The binder covered a mostly helical surface of a YCII-related domain-containing protein from Actinomycetes, where alanines, prolines and other nonpolar residues lay among serines and charged side chains. None of these binders was made or tested; all structures and effects on binding are computed predictions.

Target sequence: MAYFAVRYTYSDDTAELDRVRPSHREFLASLTAGPLVASGPFVGAARPSALLLLRAGSGDEVTSALDADPFWAAGLIGERLVEEWNPIIGVFADN

Starting minibinder: DIYLEEIKKALEKRNIYGTISALYKYILKKEEKDKALKSAKYVQFFFVFGRESEEARKKALEKLRELGLSEEVIKKIKEIYEEWKKLN

Predicted structure:
């Protein structure tokens, strides 16, 4: 098991983002029973974007889990960057 | 069908979230877009919480029917769950 940091950068279609956002939030809430540790928007970012923190066995498991996100399915995520993250200091450090 | 192949591959890897996502792609193909987008959380609940509770599975299916998903799709969701259960 490893941690993964996922950055979403959203599309410019704010009307569609607003329409789909309830489904997106409900979907993410459903993932908290599994790999999703935390999710939230970046504050004050030049482009609307968010950090998602997951714990999974591989990056493939992360992308598999997030492919069902209504935002992803609706083409509302312009960039989805997935990187393994090793928290060696802090509350997530359990090595 | 390419979506059914993807579901089969995820099942063989015993990847529950990959199975849900592949099944969700199938649902997106078979159903009206808005209906399919709203279904994502209930498909997730059906597999994740439904492993531990038949009541949770029944409630998730009930919600999927209320959204108006076809019985063909409902049947497929149930079939994929039974296959996943056999493998896990």
């Amino acid at each position: 098991m490893a941690y993964f940091a996922v950055r979403y950068t959203y599309s410019d279609d704010t009307a569609e983002l607003d329409r789909v956002r309830p489904s997106h939030r409900e979907f993410l809430a459903s993932l908290t029973a599994g790999p999703l540790v935390a999710s939230g928007p970046f504050v004050g970012a030049a482009r609307p974007s968010a950090l998602l923190l997951l714990r999974a066995g591989s990056g493939d498991e992360v992308t598999s889990a997030l492919d069902a996100d209504p935002f992803w399915a609706a083409g509302l995520i312009g960039e989805r960057l997935v990187e393994e993250w090793n928290p060696i200091i802090g509350v997530f450090a359990d090595n | 069908d390419i979506y059914l192949e993807e579901i089969k591959k995820a099942l063989e890897k015993r990847n529950i979230y990959g199975t849900i996502s592949a099944l969700y792609k199938y649902i997106l193909k078979k159903e009206e877009k808005d209906k399919a987008l709203k279904s994502a959380k209930y498909v997730q609940f059906f597999f994740v919480f439904g492993r531990e509770s038949e009541e949770a599975r029944k409630k998730a299916l009930e919600k999927l029917r209320e959204l108006g998903l076809s019985e063909e799709v409902i049947k497929k969701i149930k079939e994929i769950y039974e296959e996943w259960k056999k493998l896990n």

The 88-residue starting design met the target mainly through its second and third helices. It served as the reference until a variant outranked it, and each variant was built from, and compared with, the current reference.

The first change, Asp34→Val in the binder's third helix, was predicted to diminish binding sharply. The aspartate had formed a salt bridge with target Arg19, which valine cannot do. No reliable bound pose emerged, suggesting that this charge pair helped anchor the binder.

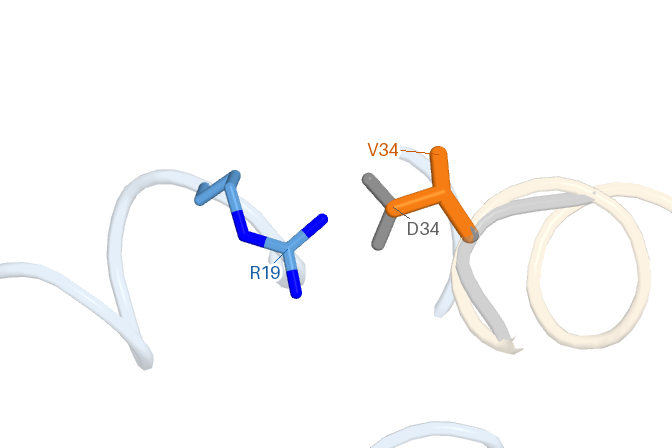
Asp34→Val beside target Arg19, with the old side chain in gray, the new one in orange and target residues in blue. Only one of the repeated predictions is pictured each time, with dashes for its possible hydrogen bonds; the description keeps to bonds found in a majority of the models.

Tyr17→Phe, in the second helix, was strongly disfavored by the calculation. The tyrosine had rested against target Leu31, Gly34, Pro35 and Ala65. Phenylalanine lacks only the hydroxyl, yet the binder's placement became uncertain, a result those packing contacts did not explain.

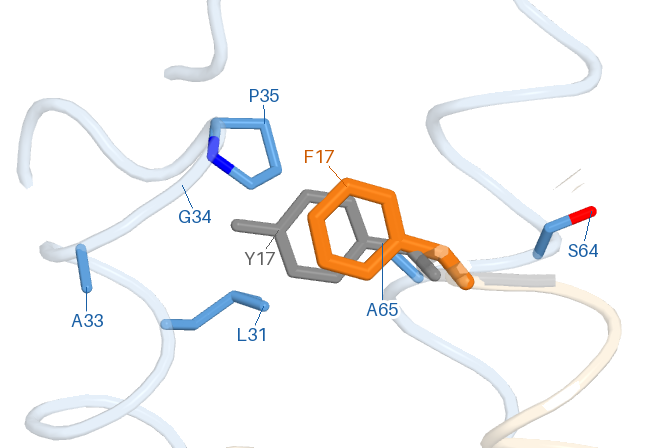
Tyr17→Phe with target Leu31, Gly34, Pro35 and Ala65.

With Ala40→Thr in the third helix, the modelled interaction got much weaker. Alanine's methyl group had sat against target Pro70, whereas the variant had no dependable pose. Threonine, larger and branched close to the backbone, probably needed more room than this spot offered.

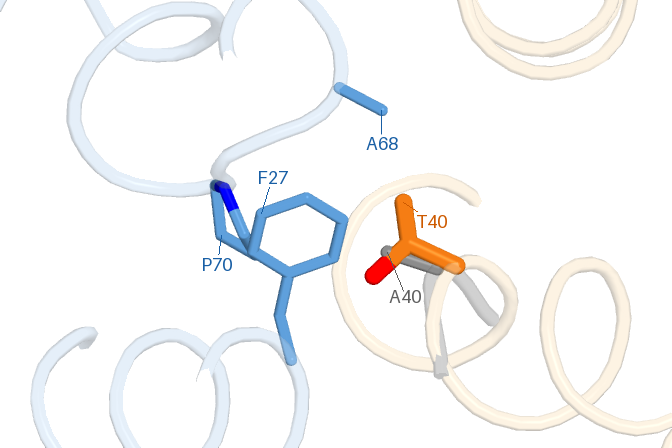
Ala40→Thr laid onto the reference pose, near target Phe27, Ala68 and Pro70.

Gly18→Asp brought a large predicted loss of binding. This second-helix glycine had only grazed target Ser64, and the variant could not be placed with confidence. Glycine has no side chain, so adding bulk and charge may have prevented the helix from approaching closely.

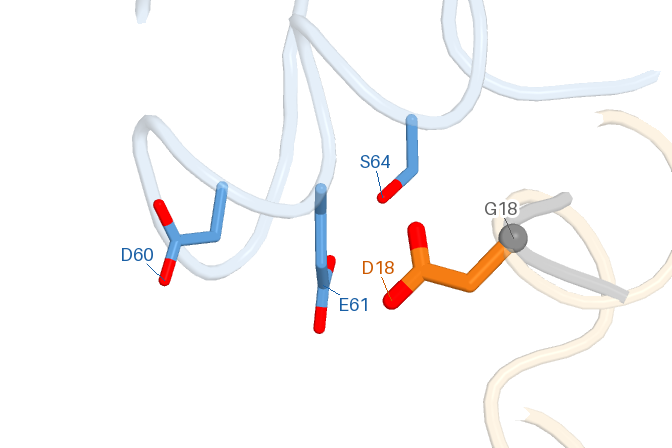
Gly18→Asp overlaid on the reference pose, with target Asp60, Glu61 and Ser64.

The calculation heavily disfavored Leu37→Ile in the third helix. Leucine had nestled among target Val20, Pro70 and Ala74. Isoleucine is the same size and similarly hydrophobic, but branches nearer the backbone, so the lack of a convincing complex suggested that shape mattered here.

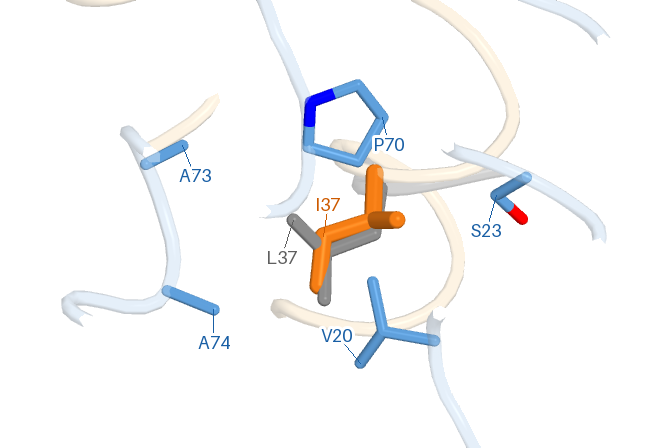
Leu37→Ile among target Val20, Pro70 and Ala74.

Tyr17→Gln made the modelled interaction far weaker. Glutamine offered a polar tip but no ring to cover target Leu31 and Pro35, and no trustworthy pose resulted. Taken with the phenylalanine variant, this hinted that the site preferred the whole tyrosine, ring and hydroxyl together.

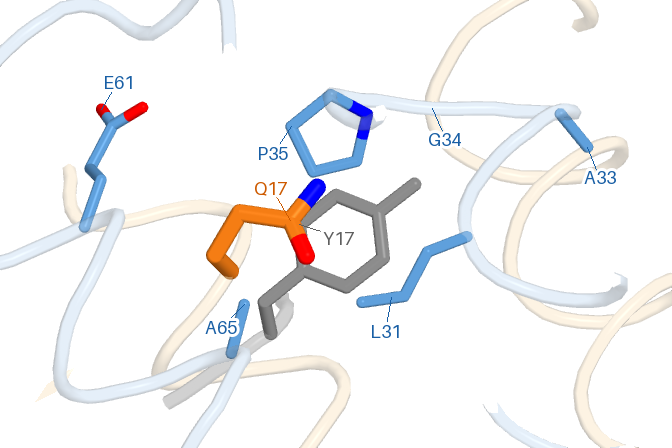
Tyr17→Gln with target Leu31, Gly34, Pro35 and Ala65.

Gly18→Ser was predicted to diminish binding, though less severely than aspartate. The glycine's light touch on target Ser64 again gave way to an uncertain pose. Both results fitted a tight space where even a small side chain carried a cost.

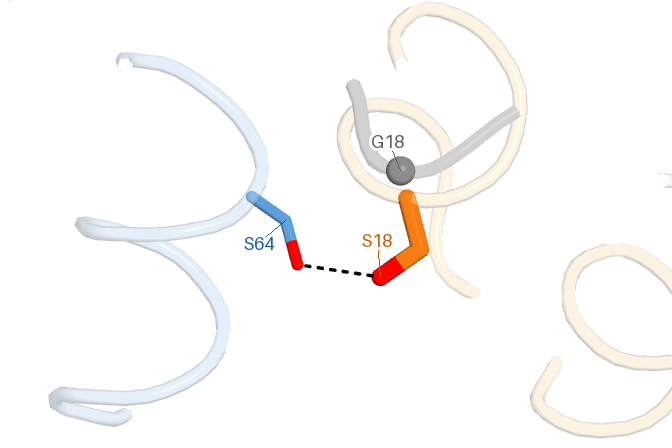
Gly18→Ser next to target Ser64.

Tyr24→His, in the second helix, fared far worse than the reference in the calculation. Tyrosine had leaned on target Ala68, while the variant's contacts could not be established. Histidine's smaller, more polar ring was probably a poor partner for that methyl group.

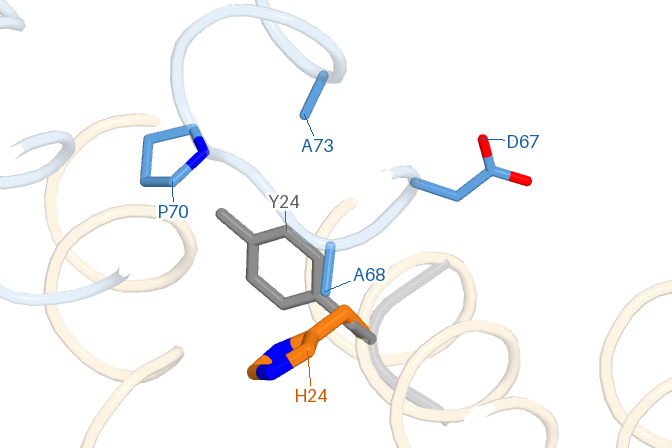
Tyr24→His near target Asp67, Ala68, Pro70 and Ala73.

Predicted binding fell steeply with Lys41→Leu in the third helix. Lysine had lain against target Glu26, and leucine left the binder without a well-defined position. Although no salt bridge had been assigned, a long, positive side chain plausibly suited this acidic neighbor better.

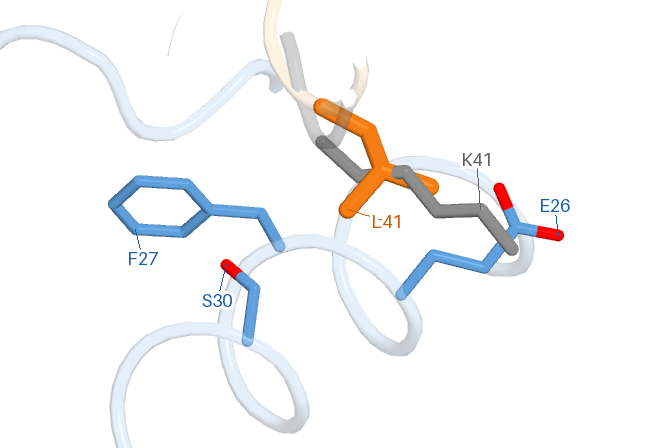
Lys41→Leu with target Glu26, Phe27 and Ser30.

Lys38→Ser left predicted binding essentially unchanged. Both side chains merely brushed target Ser23 from the third helix, suggesting a peripheral position. Binder Ala40 picked up a contact with target Phe27, but there was no clear benefit, and the change was not kept.

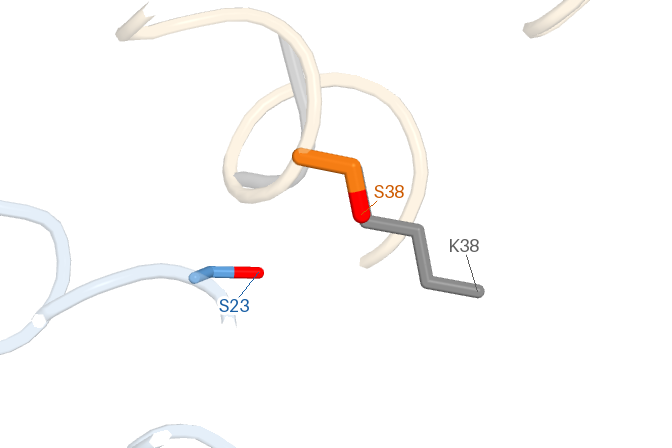
Lys38→Ser beside target Ser23.

Leu37→Met was predicted to diminish binding greatly. Leucine's fit against target Val20, Pro70 and Ala74 had no reliable counterpart with the unbranched, more flexible methionine. As with isoleucine, being hydrophobic was apparently not enough.

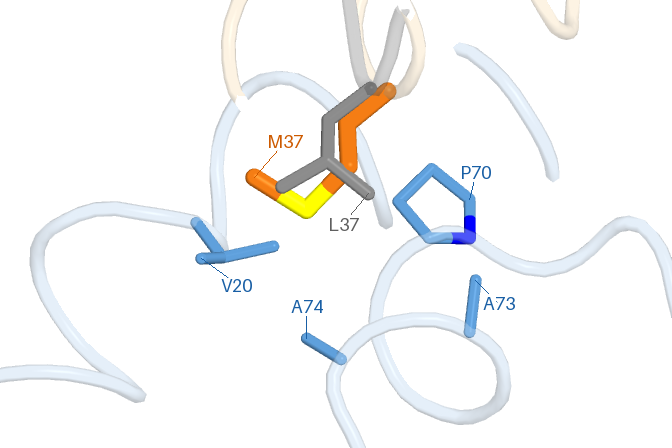
Leu37→Met among target Val20, Pro70, Ala73 and Ala74.

The modelled interaction became much weaker with Ser21→Gln. This second-helix serine had hydrogen-bonded to the target backbone at Ser64 and Ala68. Glutamine can also donate hydrogen bonds, but it probably reached too far for this gap, and no credible pose was found.

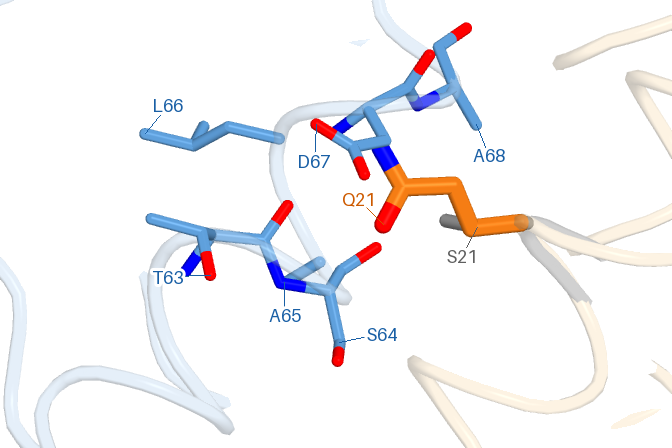
Ser21→Gln laid onto the reference pose, along target Thr63 to Ala68.

Tyr24→Phe was predicted to boost binding. The ring kept its contact with target Ala68 and now also met Ala73. These alanines seemed to prefer a fully nonpolar ring, which would also account for the histidine result. This variant became the reference.

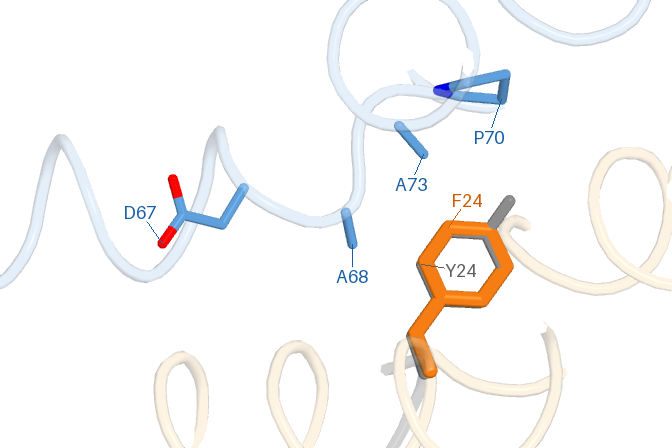
Tyr24→Phe near target Asp67, Ala68, Pro70 and Ala73.

Phe49→Lys, in the third helix, was favored by the calculation. Phenylalanine had packed against target Ala33, whereas lysine scarcely reached it, so the contacts did not explain the gain. A charged residue may simply have suited a partly exposed edge. Lys49 joined Phe24 in the reference.

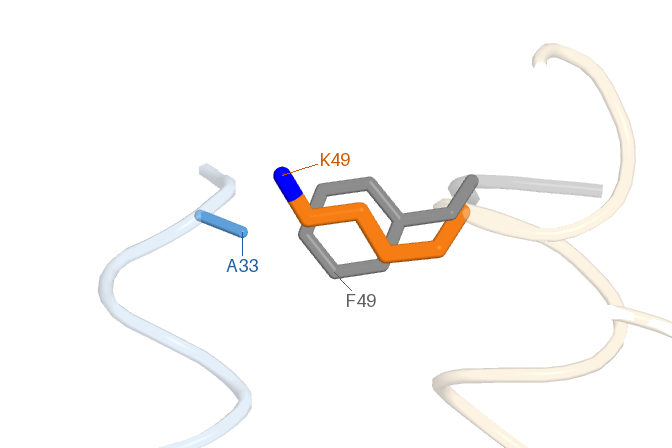
Phe49→Lys beside target Ala33.

Ser21→Trp was strongly disfavored in the model. In the reference, serine touched target Asp67 while hydrogen-bonding to the backbone of Ser64 and Ala68. Tryptophan, like glutamine, gave no secure pose, consistent with a space too narrow for a large side chain.

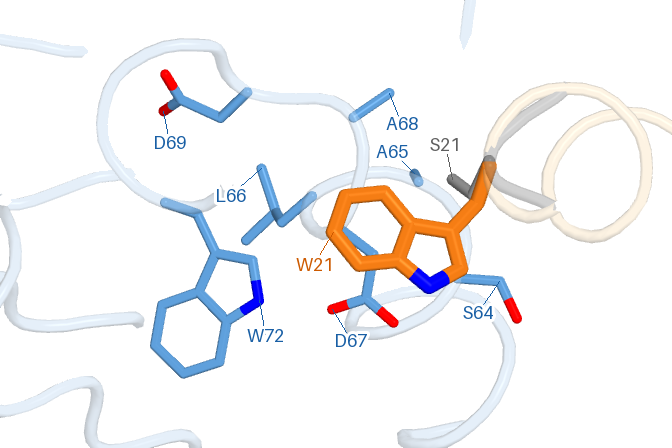
Ser21→Trp overlaid on the reference pose, with target Ser64 to Asp69 and Trp72.

With Phe45→Asp in the third helix, the modelled interaction got stronger. Where phenylalanine had only rested on target Ser30, aspartate formed a hydrogen bond to it, probably a better match for a polar residue. Nearby, binder Gln44 gained packing against target Phe27 and a hydrogen bond to its backbone. The change was kept.

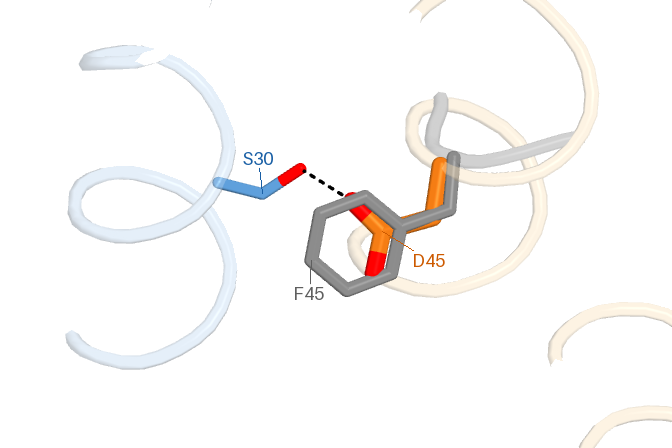
Phe45→Asp next to target Ser30.

The best design overall carried Tyr24→Phe/Phe45→Asp/Phe49→Lys. It ranked far above the start in predicted binding, and its interface was modelled with confidence.

Final minibinder: DIYLEEIKKALEKRNIYGTISALFKYILKKEEKDKALKSAKYVQDFFVKGRESEEARKKALEKLRELGLSEEVIKKIKEIYEEWKKLN

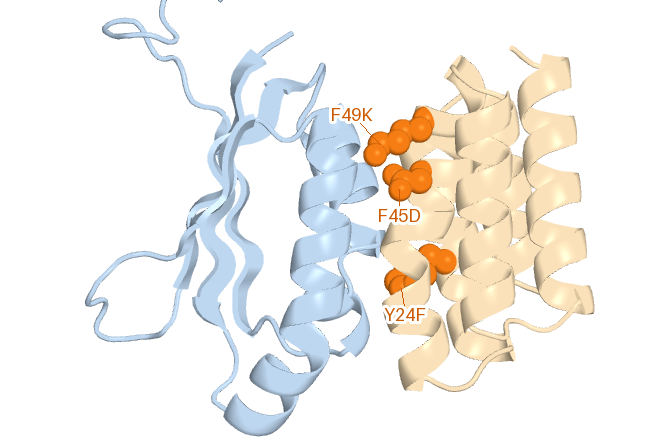
The whole final complex, with the target in pale blue, the binder in pale orange and side chains that differ from the start as orange spheres.

Against this target, the predictions favored closely fitted side chains on both contacting helices. On the binder's second helix, that meant tyrosine at 17 over target Leu31 and Pro35, glycine at 18, a short hydrogen-bonding serine at 21 facing the target backbone, and a nonpolar phenylalanine at 24 against target Ala68 and Ala73. On the third, it meant leucine at 37 among target Val20, Pro70 and Ala74, with a small alanine at 40.

Around this core, the calculations preferred polar partners: binder Asp34 for target Arg19, binder Lys41 for target Glu26, and binder Asp45 for target Ser30. Binder Gln44, though never varied, also hydrogen-bonded to target Ser30 and the Phe27 backbone. At the binder's margins, lysine did better than phenylalanine at 49, and position 38 accepted lysine or serine. The predictions argued against adding bulk at 18, 21 or 40, putting a polar ring at 24, replacing the charges at 34 or 41 with hydrophobic groups, and assuming that a close chemical relative could stand in for Tyr17 or Leu37.